The site on NHP2-like protein 1 asks a binder to cover exposed hydrophobic side chains while accommodating the charges around them, with lysine and arginine on one flank and acidic residues on another. All the structures and outcomes here are computed, so treat them as plausible predictions that no measurement has verified.

Target sequence: MTEADVNLKAYPLADAHLTKKLLDLVQQSCNYKQLRKGANEATKTLNRGISEFIVMAADAEPLEIILHLPLLCEDKNVPYVFVRSKQALGRACGVSRPVIACSVTIKEGSQLKQQIQSIQQSIERLLV

Starting minibinder: GPEDDYDFEAIARYLAREVRRLRREGRDREAAELIARYKRAMERFKEEHRELFFRLLERFLAQ

This is the structural model for those sequences.
């Protein structure tokens, strides 16, 4: 997907540098059992108040099926961001299928706390 | 897909919220186009899911 092909509703969109950091952290979150995969699971974590941040894929087809997530995140004051590729997000989630949304979840005593906080700050700078 | 079960009630609720906002702002054309976009998007789903979605949307818009 090129810049010209990205749906404008996929806001905010991570650049290449932030995308690499996001996907690395998603992979680690999966390894530490702090990851929920899928749009329905992401919705559940937001409603339950257990989400640290949400990652979505800008090439979801149709994109409309995940556009409630930005609004829910704003209601719950949870950082959210799009990456360009559902295939890349799927790989980061450790599955062989595309993933259009996932949630990095809250875990007491998490070994990932500093990395999660750094990512949250990076996302917040995009959201203003 | 098995990784992407959908919450059609959540989607319908937030669509209704956005449509109401646009209508309150006098942006009826944009509200109609937004509904049309979701109608097209829902064509990819089974009939039972489309019926549920639009029934919920109608209910939430009436609130």
């Amino acid at each position: 997907m090129t810049e010209a092909d990205v749906n404008l509703k996929a806001y905010p969109l991570a650049d290449a540098h932030l995308t690499k950091k996001l996907l690395d952290l998603v992979q680690q979150s999966c390894n530490y059992k702090q990851l929920r995969k899928g749009a329905n699971e992401a919705t559940k974590t937001l409603n339950r108040g257990i989400s640290e941040f949400i990652v979505m894929a800008a090439d979801a087809e149709p994109l409309e099926i995940i556009l409630h997530l930005p609004l829910l995140c704003e209601d719950k004051n949870v950082p959210y961001v799009f990456v360009r590729s559902k295939q890349a997000l799927g790989r980061a989630c450790g599955v062989s299928r595309p993933v259009i949304a996932c949630s990095v979840t809250i875990k007491e005593g998490s070994q990932l706390k500093q990395q999660i906080q750094s990512i949250q700050q990076s996302i917040e700078r995009l959201l203003v | 897909g098995p990784e992407d079960d959908y919450d059609f009630e959540a989607i319908a609720r937030y669509l209704a919220r956005e449509v109401r906002r646009l209508r309150r702002e006098g942006r009826d054309r944009e509200a109609a186009e937004l509904i049309a976009r979701y109608k097209r998007a829902m064509e990819r789903f089974k009939e039972e899911h489309r019926e549920l979605f639009f029934r919920l949307l109608e209910r939430f818009l009436a609130q």

The binder has 63 residues in three helices. From helix 1, Y6 and I11 rest on target I65, Y14 lies across target H68, L71 and L72, and both Y14 and R17 engage target D75. Helix 2 covers the target's E61, P62 and E64. Each mutant is made from, and compared with, the best design so far, which I'll call the working design.

Predicted binding after D7L is much stronger. The aspartate only grazes target N40 and T43, whereas leucine packs against target A39, N40 and I65 and makes a backbone hydrogen bond to N40. A nonpolar side chain probably suits this spot because it avoids the cost of partly burying a charge. The pose also shifts, moving binder Y6 off target I65 and onto T43 and K44. The working design takes on L7.

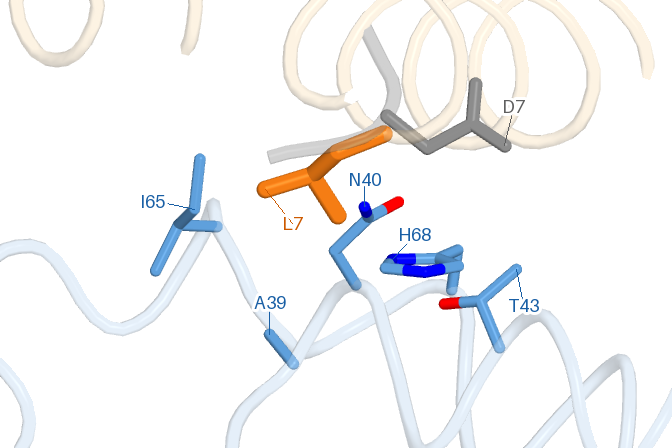
D7L near target A39, N40, T43, I65 and H68, with the old side chain gray, the new one orange and target residues blue. Throughout, dashed lines are the polar contacts of just the one model drawn; only those that persist from model to model count as bonds in the text.

With Y38E and A41G in place, the binder is predicted to fall far short of the working design. Binder Y38 and A41 normally sit against target E64, with A41 also on P62, and the mutant has no reliable pose. An acid facing E64 and a helix-loosening glycine are both plausible culprits.

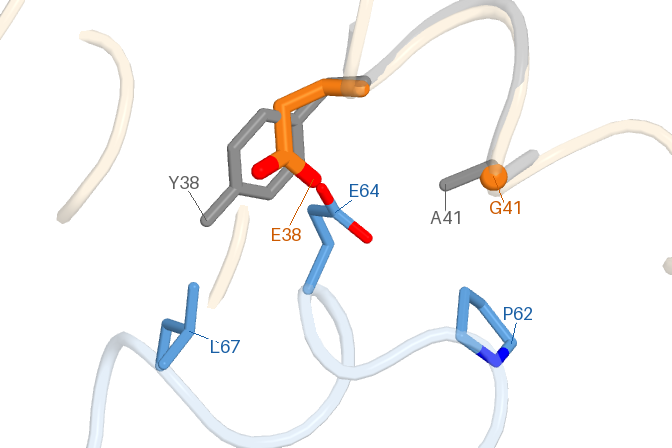
Y38E and A41G laid onto the earlier pose, beside target P62, E64 and L67.

When D4E and F45V are introduced, modelled binding improves. Binder residue 4 goes from no stable contact to brushing target N40. Binder F45 packs against target P62 and I65, while valine only just reaches I65. These contacts don't explain the gain, and neither replacement can be credited alone. Both are carried forward.

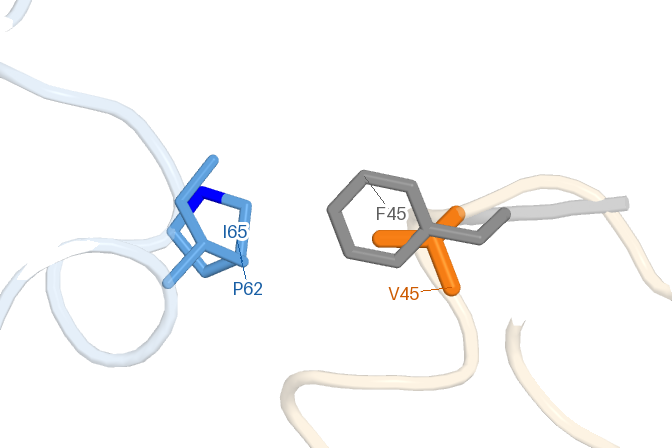
F45V beside target P62 and I65.

Next is Y6E, and the verdict is a predicted loss. Tyrosine lies against target T43, K44 and N47 and hydrogen-bonds to N47. Glutamate keeps that bond and the K44 contact and adds a salt bridge to target R48. However, binder Y14 shifts toward target L67, losing L72 and its hydrogen bond to D75. The new charge pair apparently doesn't cover these losses.

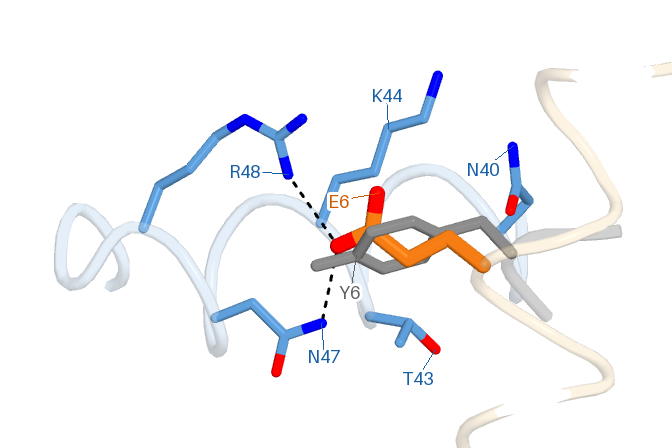
Y6E among target N40, T43, K44, N47 and R48.

Binding after I11Q and R44V is expected to be much weaker. Binder I11 covers target I65 and H68. Glutamine stays on H68 but trades the I65 packing for a hydrogen bond to that residue's backbone. Binder residue 44 touches target P62 either way. I suspect the polar amide on a hydrophobic patch, though removing a positive charge near the target's acids could also matter.

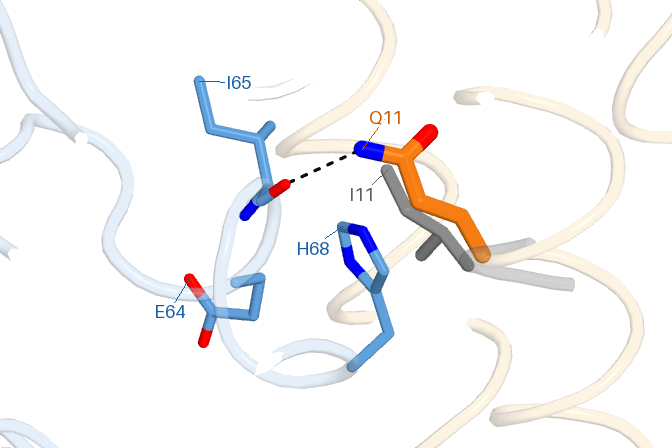
I11Q beside target E64, I65 and H68.

With E4A and Y6H in place, the binder is predicted to underperform by a wide margin. Alanine gives up a glancing contact with target N40. Histidine sits on target N40 and K44, without tyrosine's T43 and N47 packing or its N47 hydrogen bond. That makes position 6 the likelier cause, though it isn't isolated.

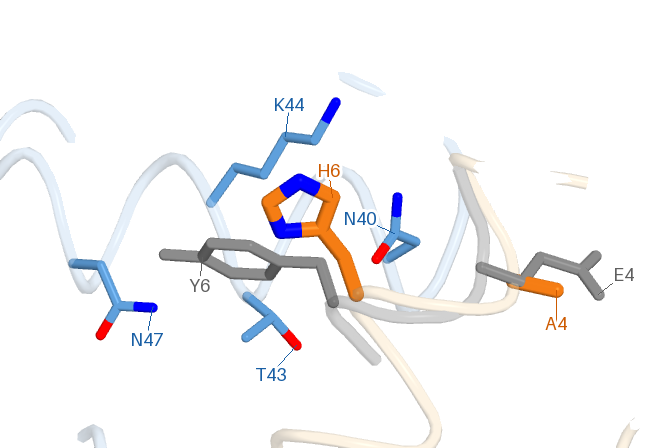
Y6H and E4A near target N40, T43, K44 and N47.

When L7I and R17L go into the working design, computed binding declines sharply. Isoleucine still contacts target A39 and N40 and adds H68, but the backbone hydrogen bond to N40 disappears. Leucine at 17 loses the salt bridge to target D75 and finds nothing in its place. Either missing polar interaction could account for the drop.

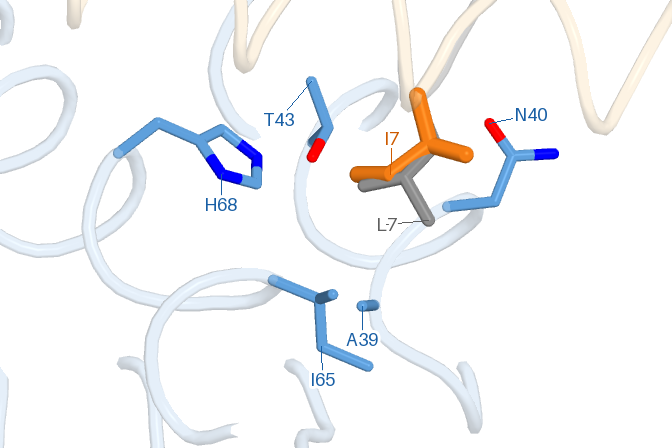
L7I near target A39, N40, T43, I65 and H68.

For P2G, the predicted verdict is neutral. Neither residue makes lasting contact with the target, which fits a tolerant position at the binder's N-terminus. The working design keeps P2.

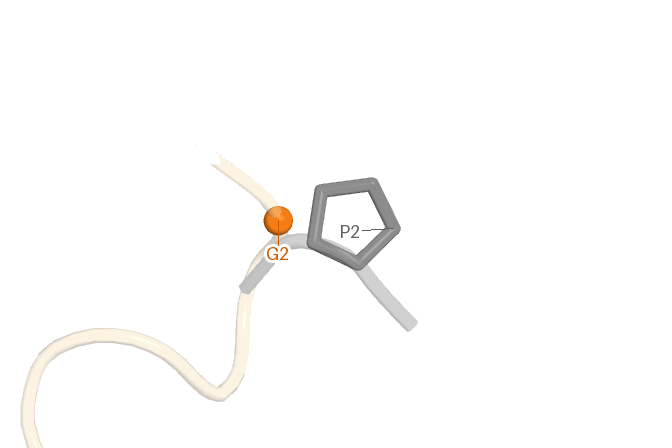
P2G, with no target residue close enough to draw.

Predicted binding after Y6E and R44K is stronger. Binder E6 again gives up tyrosine's broader packing, contacts target K44, hydrogen-bonds to N47 and pairs with R48. On helix 2, the new lysine keeps arginine's contact with target P62 and adds a salt bridge to E61. Binder Y14 holds its contacts and adds packing on target D75, while binder A10 meets target H68. Since Y6E alone is a loss, R44K makes the difference in this background, plausibly through the E61 bridge. Whether it would help alongside Y6 is untested. Both replacements join the working design.

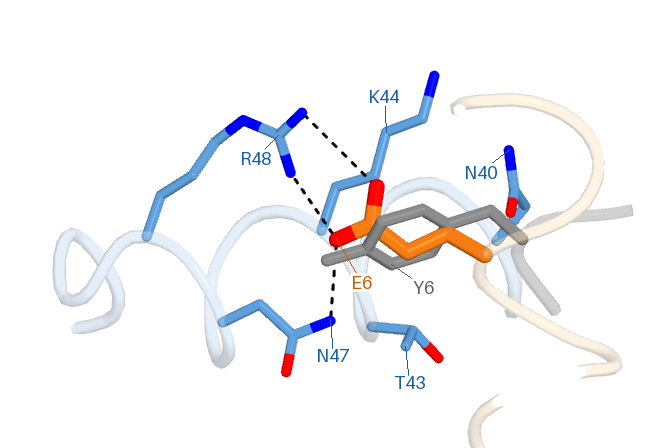
Y6E with target N40, T43, K44, N47 and R48.

With E6D in place, the binder is expected to trail the working design badly. The charge is unchanged, but aspartate is one methylene shorter and merely skims target N40, T43 and K44. The N47 hydrogen bond and R48 salt bridge are gone, suggesting that an acid here needs glutamate's reach.

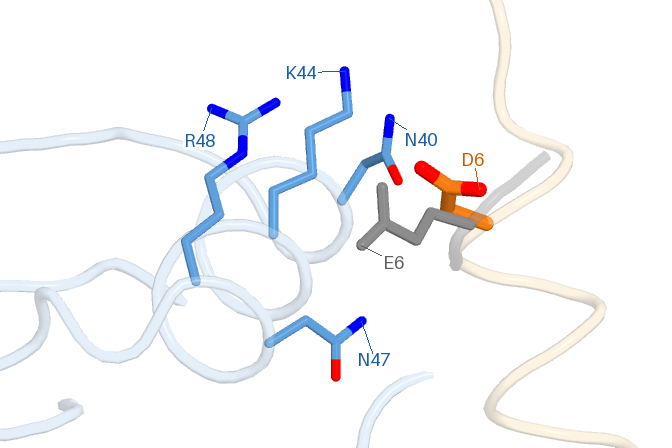
E6D near target N40, K44, N47 and R48.

When L52V is introduced, modelled binding holds steady. This helix 3 position stays off the target with either side chain. Binder R37 picks up a contact with target K9, to no evident benefit, and L52 is retained.

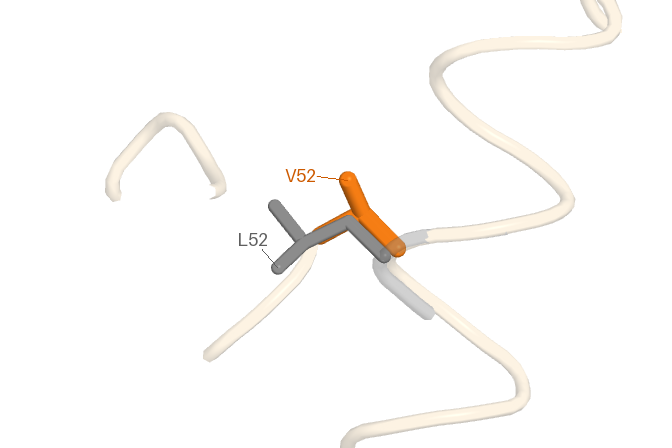
L52V, with no target residue within drawing range.

E3G with D5E comes out as a predicted loss. Binder E3 leans on target K44, while glycine instead makes a backbone hydrogen bond to N40. Residue 5 has no stable contact either way. Farther along, binder Y14 leaves target L72 and D75 for L67, and a new salt bridge from binder R37 to target E64 apparently fails to compensate.

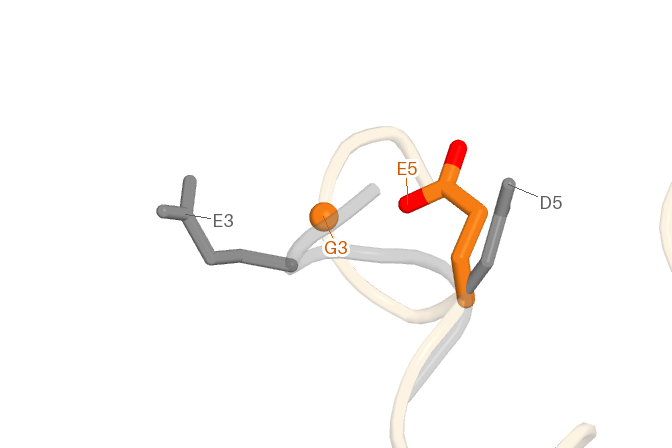
E3G and D5E, with the old binder laid onto the new pose and no target residue near enough to draw.

Binding after E3D is predicted to be weaker. Aspartate likewise exchanges the contact with target K44 for a backbone hydrogen bond to N40, and binder Y14 again loses target L72 and D75. Two shorter residues giving the same pattern suggests that E3's length helps keep helix 1 seated.

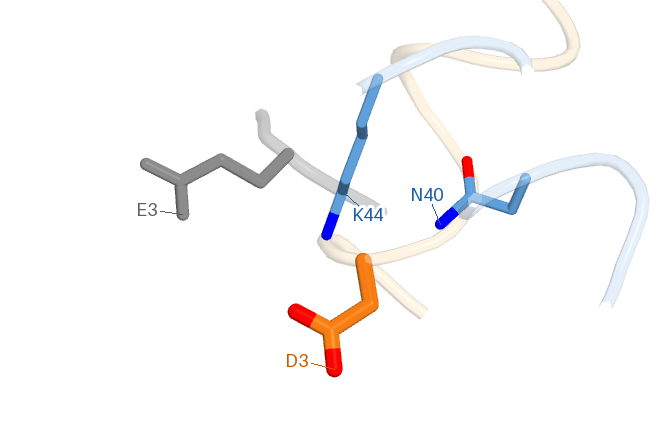
E3D near target N40 and K44, with the old binder laid onto the new pose.

With F8Y and L56D in place, the binder roughly matches the working design in predicted binding. Either aromatic ring at position 8 rests on target I65, and position 56 on helix 3 doesn't engage the target before or after. Neither replacement is kept.

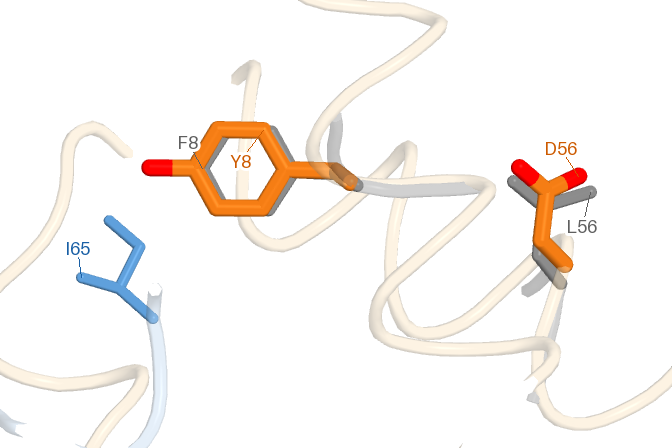
F8Y and L56D, shown with target I65.

When F8Y is paired with K39A, computed binding declines. The ring still meets target I65, and binder residue 39 has no lasting target contact as lysine or alanine. The previous mutant points suspicion toward K39A, but the contacts offer no explanation.

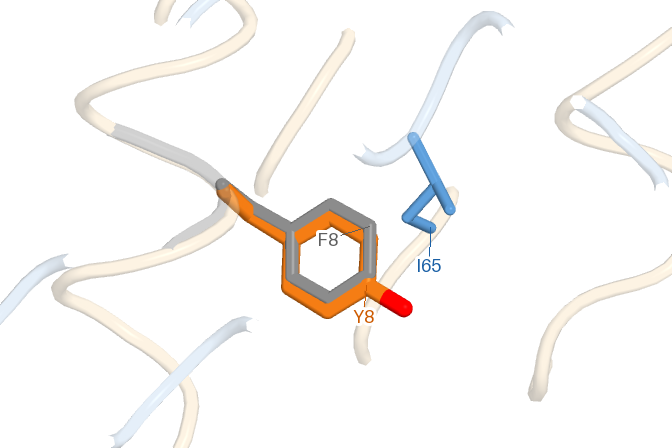
F8Y beside target I65.

For E4D with L7D, the verdict is a large predicted loss. Both restore starting residues, and the mutant cannot be placed on the target with confidence. Binder E4 only brushes target N40, whereas L7 packs against A39, N40 and I65. Given the earlier D7L result, losing leucine is probably the main problem.

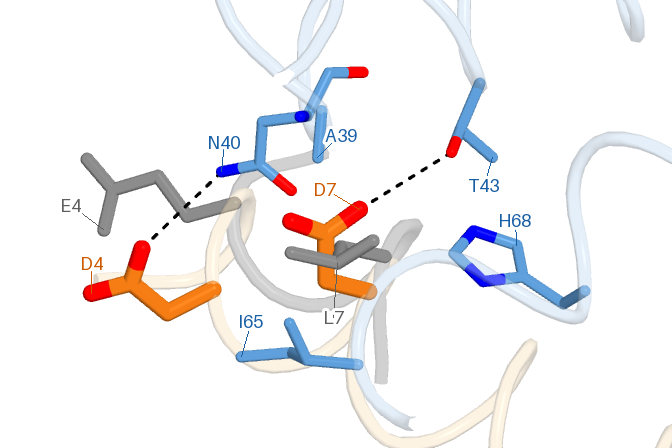
L7D and E4D near target A39, N40, T43, I65 and H68.

Modelled binding after E6K and F8E is far weaker. There is no dependable pose, so any explanation rests on the old contacts. Lysine would put a positive charge where binder E6 meets target K44 and R48, and glutamate would put an acid where binder F8 covers target I65. Either could be costly.

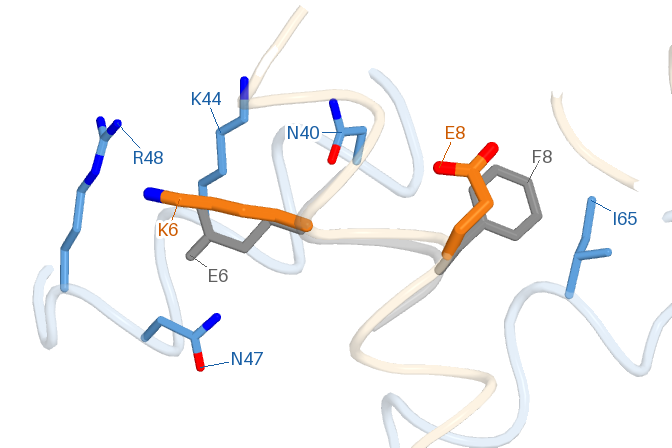
E6K and F8E with target N40, K44, N47, R48 and I65.

With E6Q and K44I in place, the binder is predicted to lag far behind the working design. Glutamine preserves the hydrogen bond to target N47, and isoleucine still touches P62, but the salt bridges to target R48 and E61 both vanish. Residue 6 also stops packing on target K44, as does binder Y14 on target D75. The charges probably matter, though their shares can't be separated.

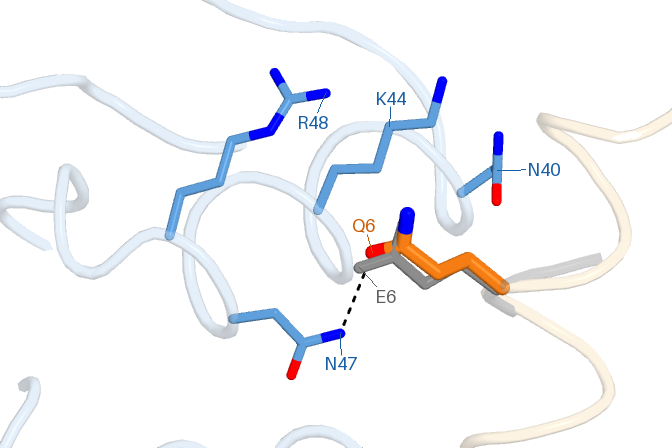
E6Q near target N40, K44, N47 and R48.

The best design overall carries D4E, Y6E, D7L, R44K and F45V. Its interface is confidently modelled, and it is predicted to bind much better than the start.

Final sequence: GPEEDELFEAIARYLAREVRRLRREGRDREAAELIARYKRAMEKVKEEHRELFFRLLERFLAQ

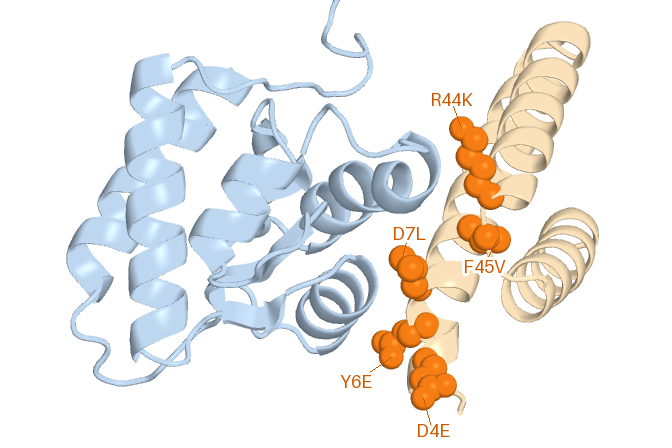
The final complex, with the target pale blue, the binder pale orange and side chains that differ from the start as orange spheres.

For this target, the predictions favor a hydrophobic face on helix 1, with leucine at binder position 7 against target A39, N40 and I65, an aromatic ring at 8 on I65, and isoleucine at 11 over I65 and H68. Binder Y14 and R17 appear to secure the far end at target D75, and mutants whose Y14 slips off target L72 and D75 consistently fare worse. On helix 2, Y38 and A41 cover the region of target P62 and E64.

Around that center, the predictions favor long charged side chains: glutamate at binder position 3 against target K44, and glutamate at 6 reaching target N47 and R48, provided it comes with lysine at binder position 44 facing target E61. They argue against shortening those glutamates or putting an acid at 7. Less certainly, because the replacements come in pairs, they also disfavor replacing F8, I11 or Y38 with acids or amides and removing the salt bridges at the rim.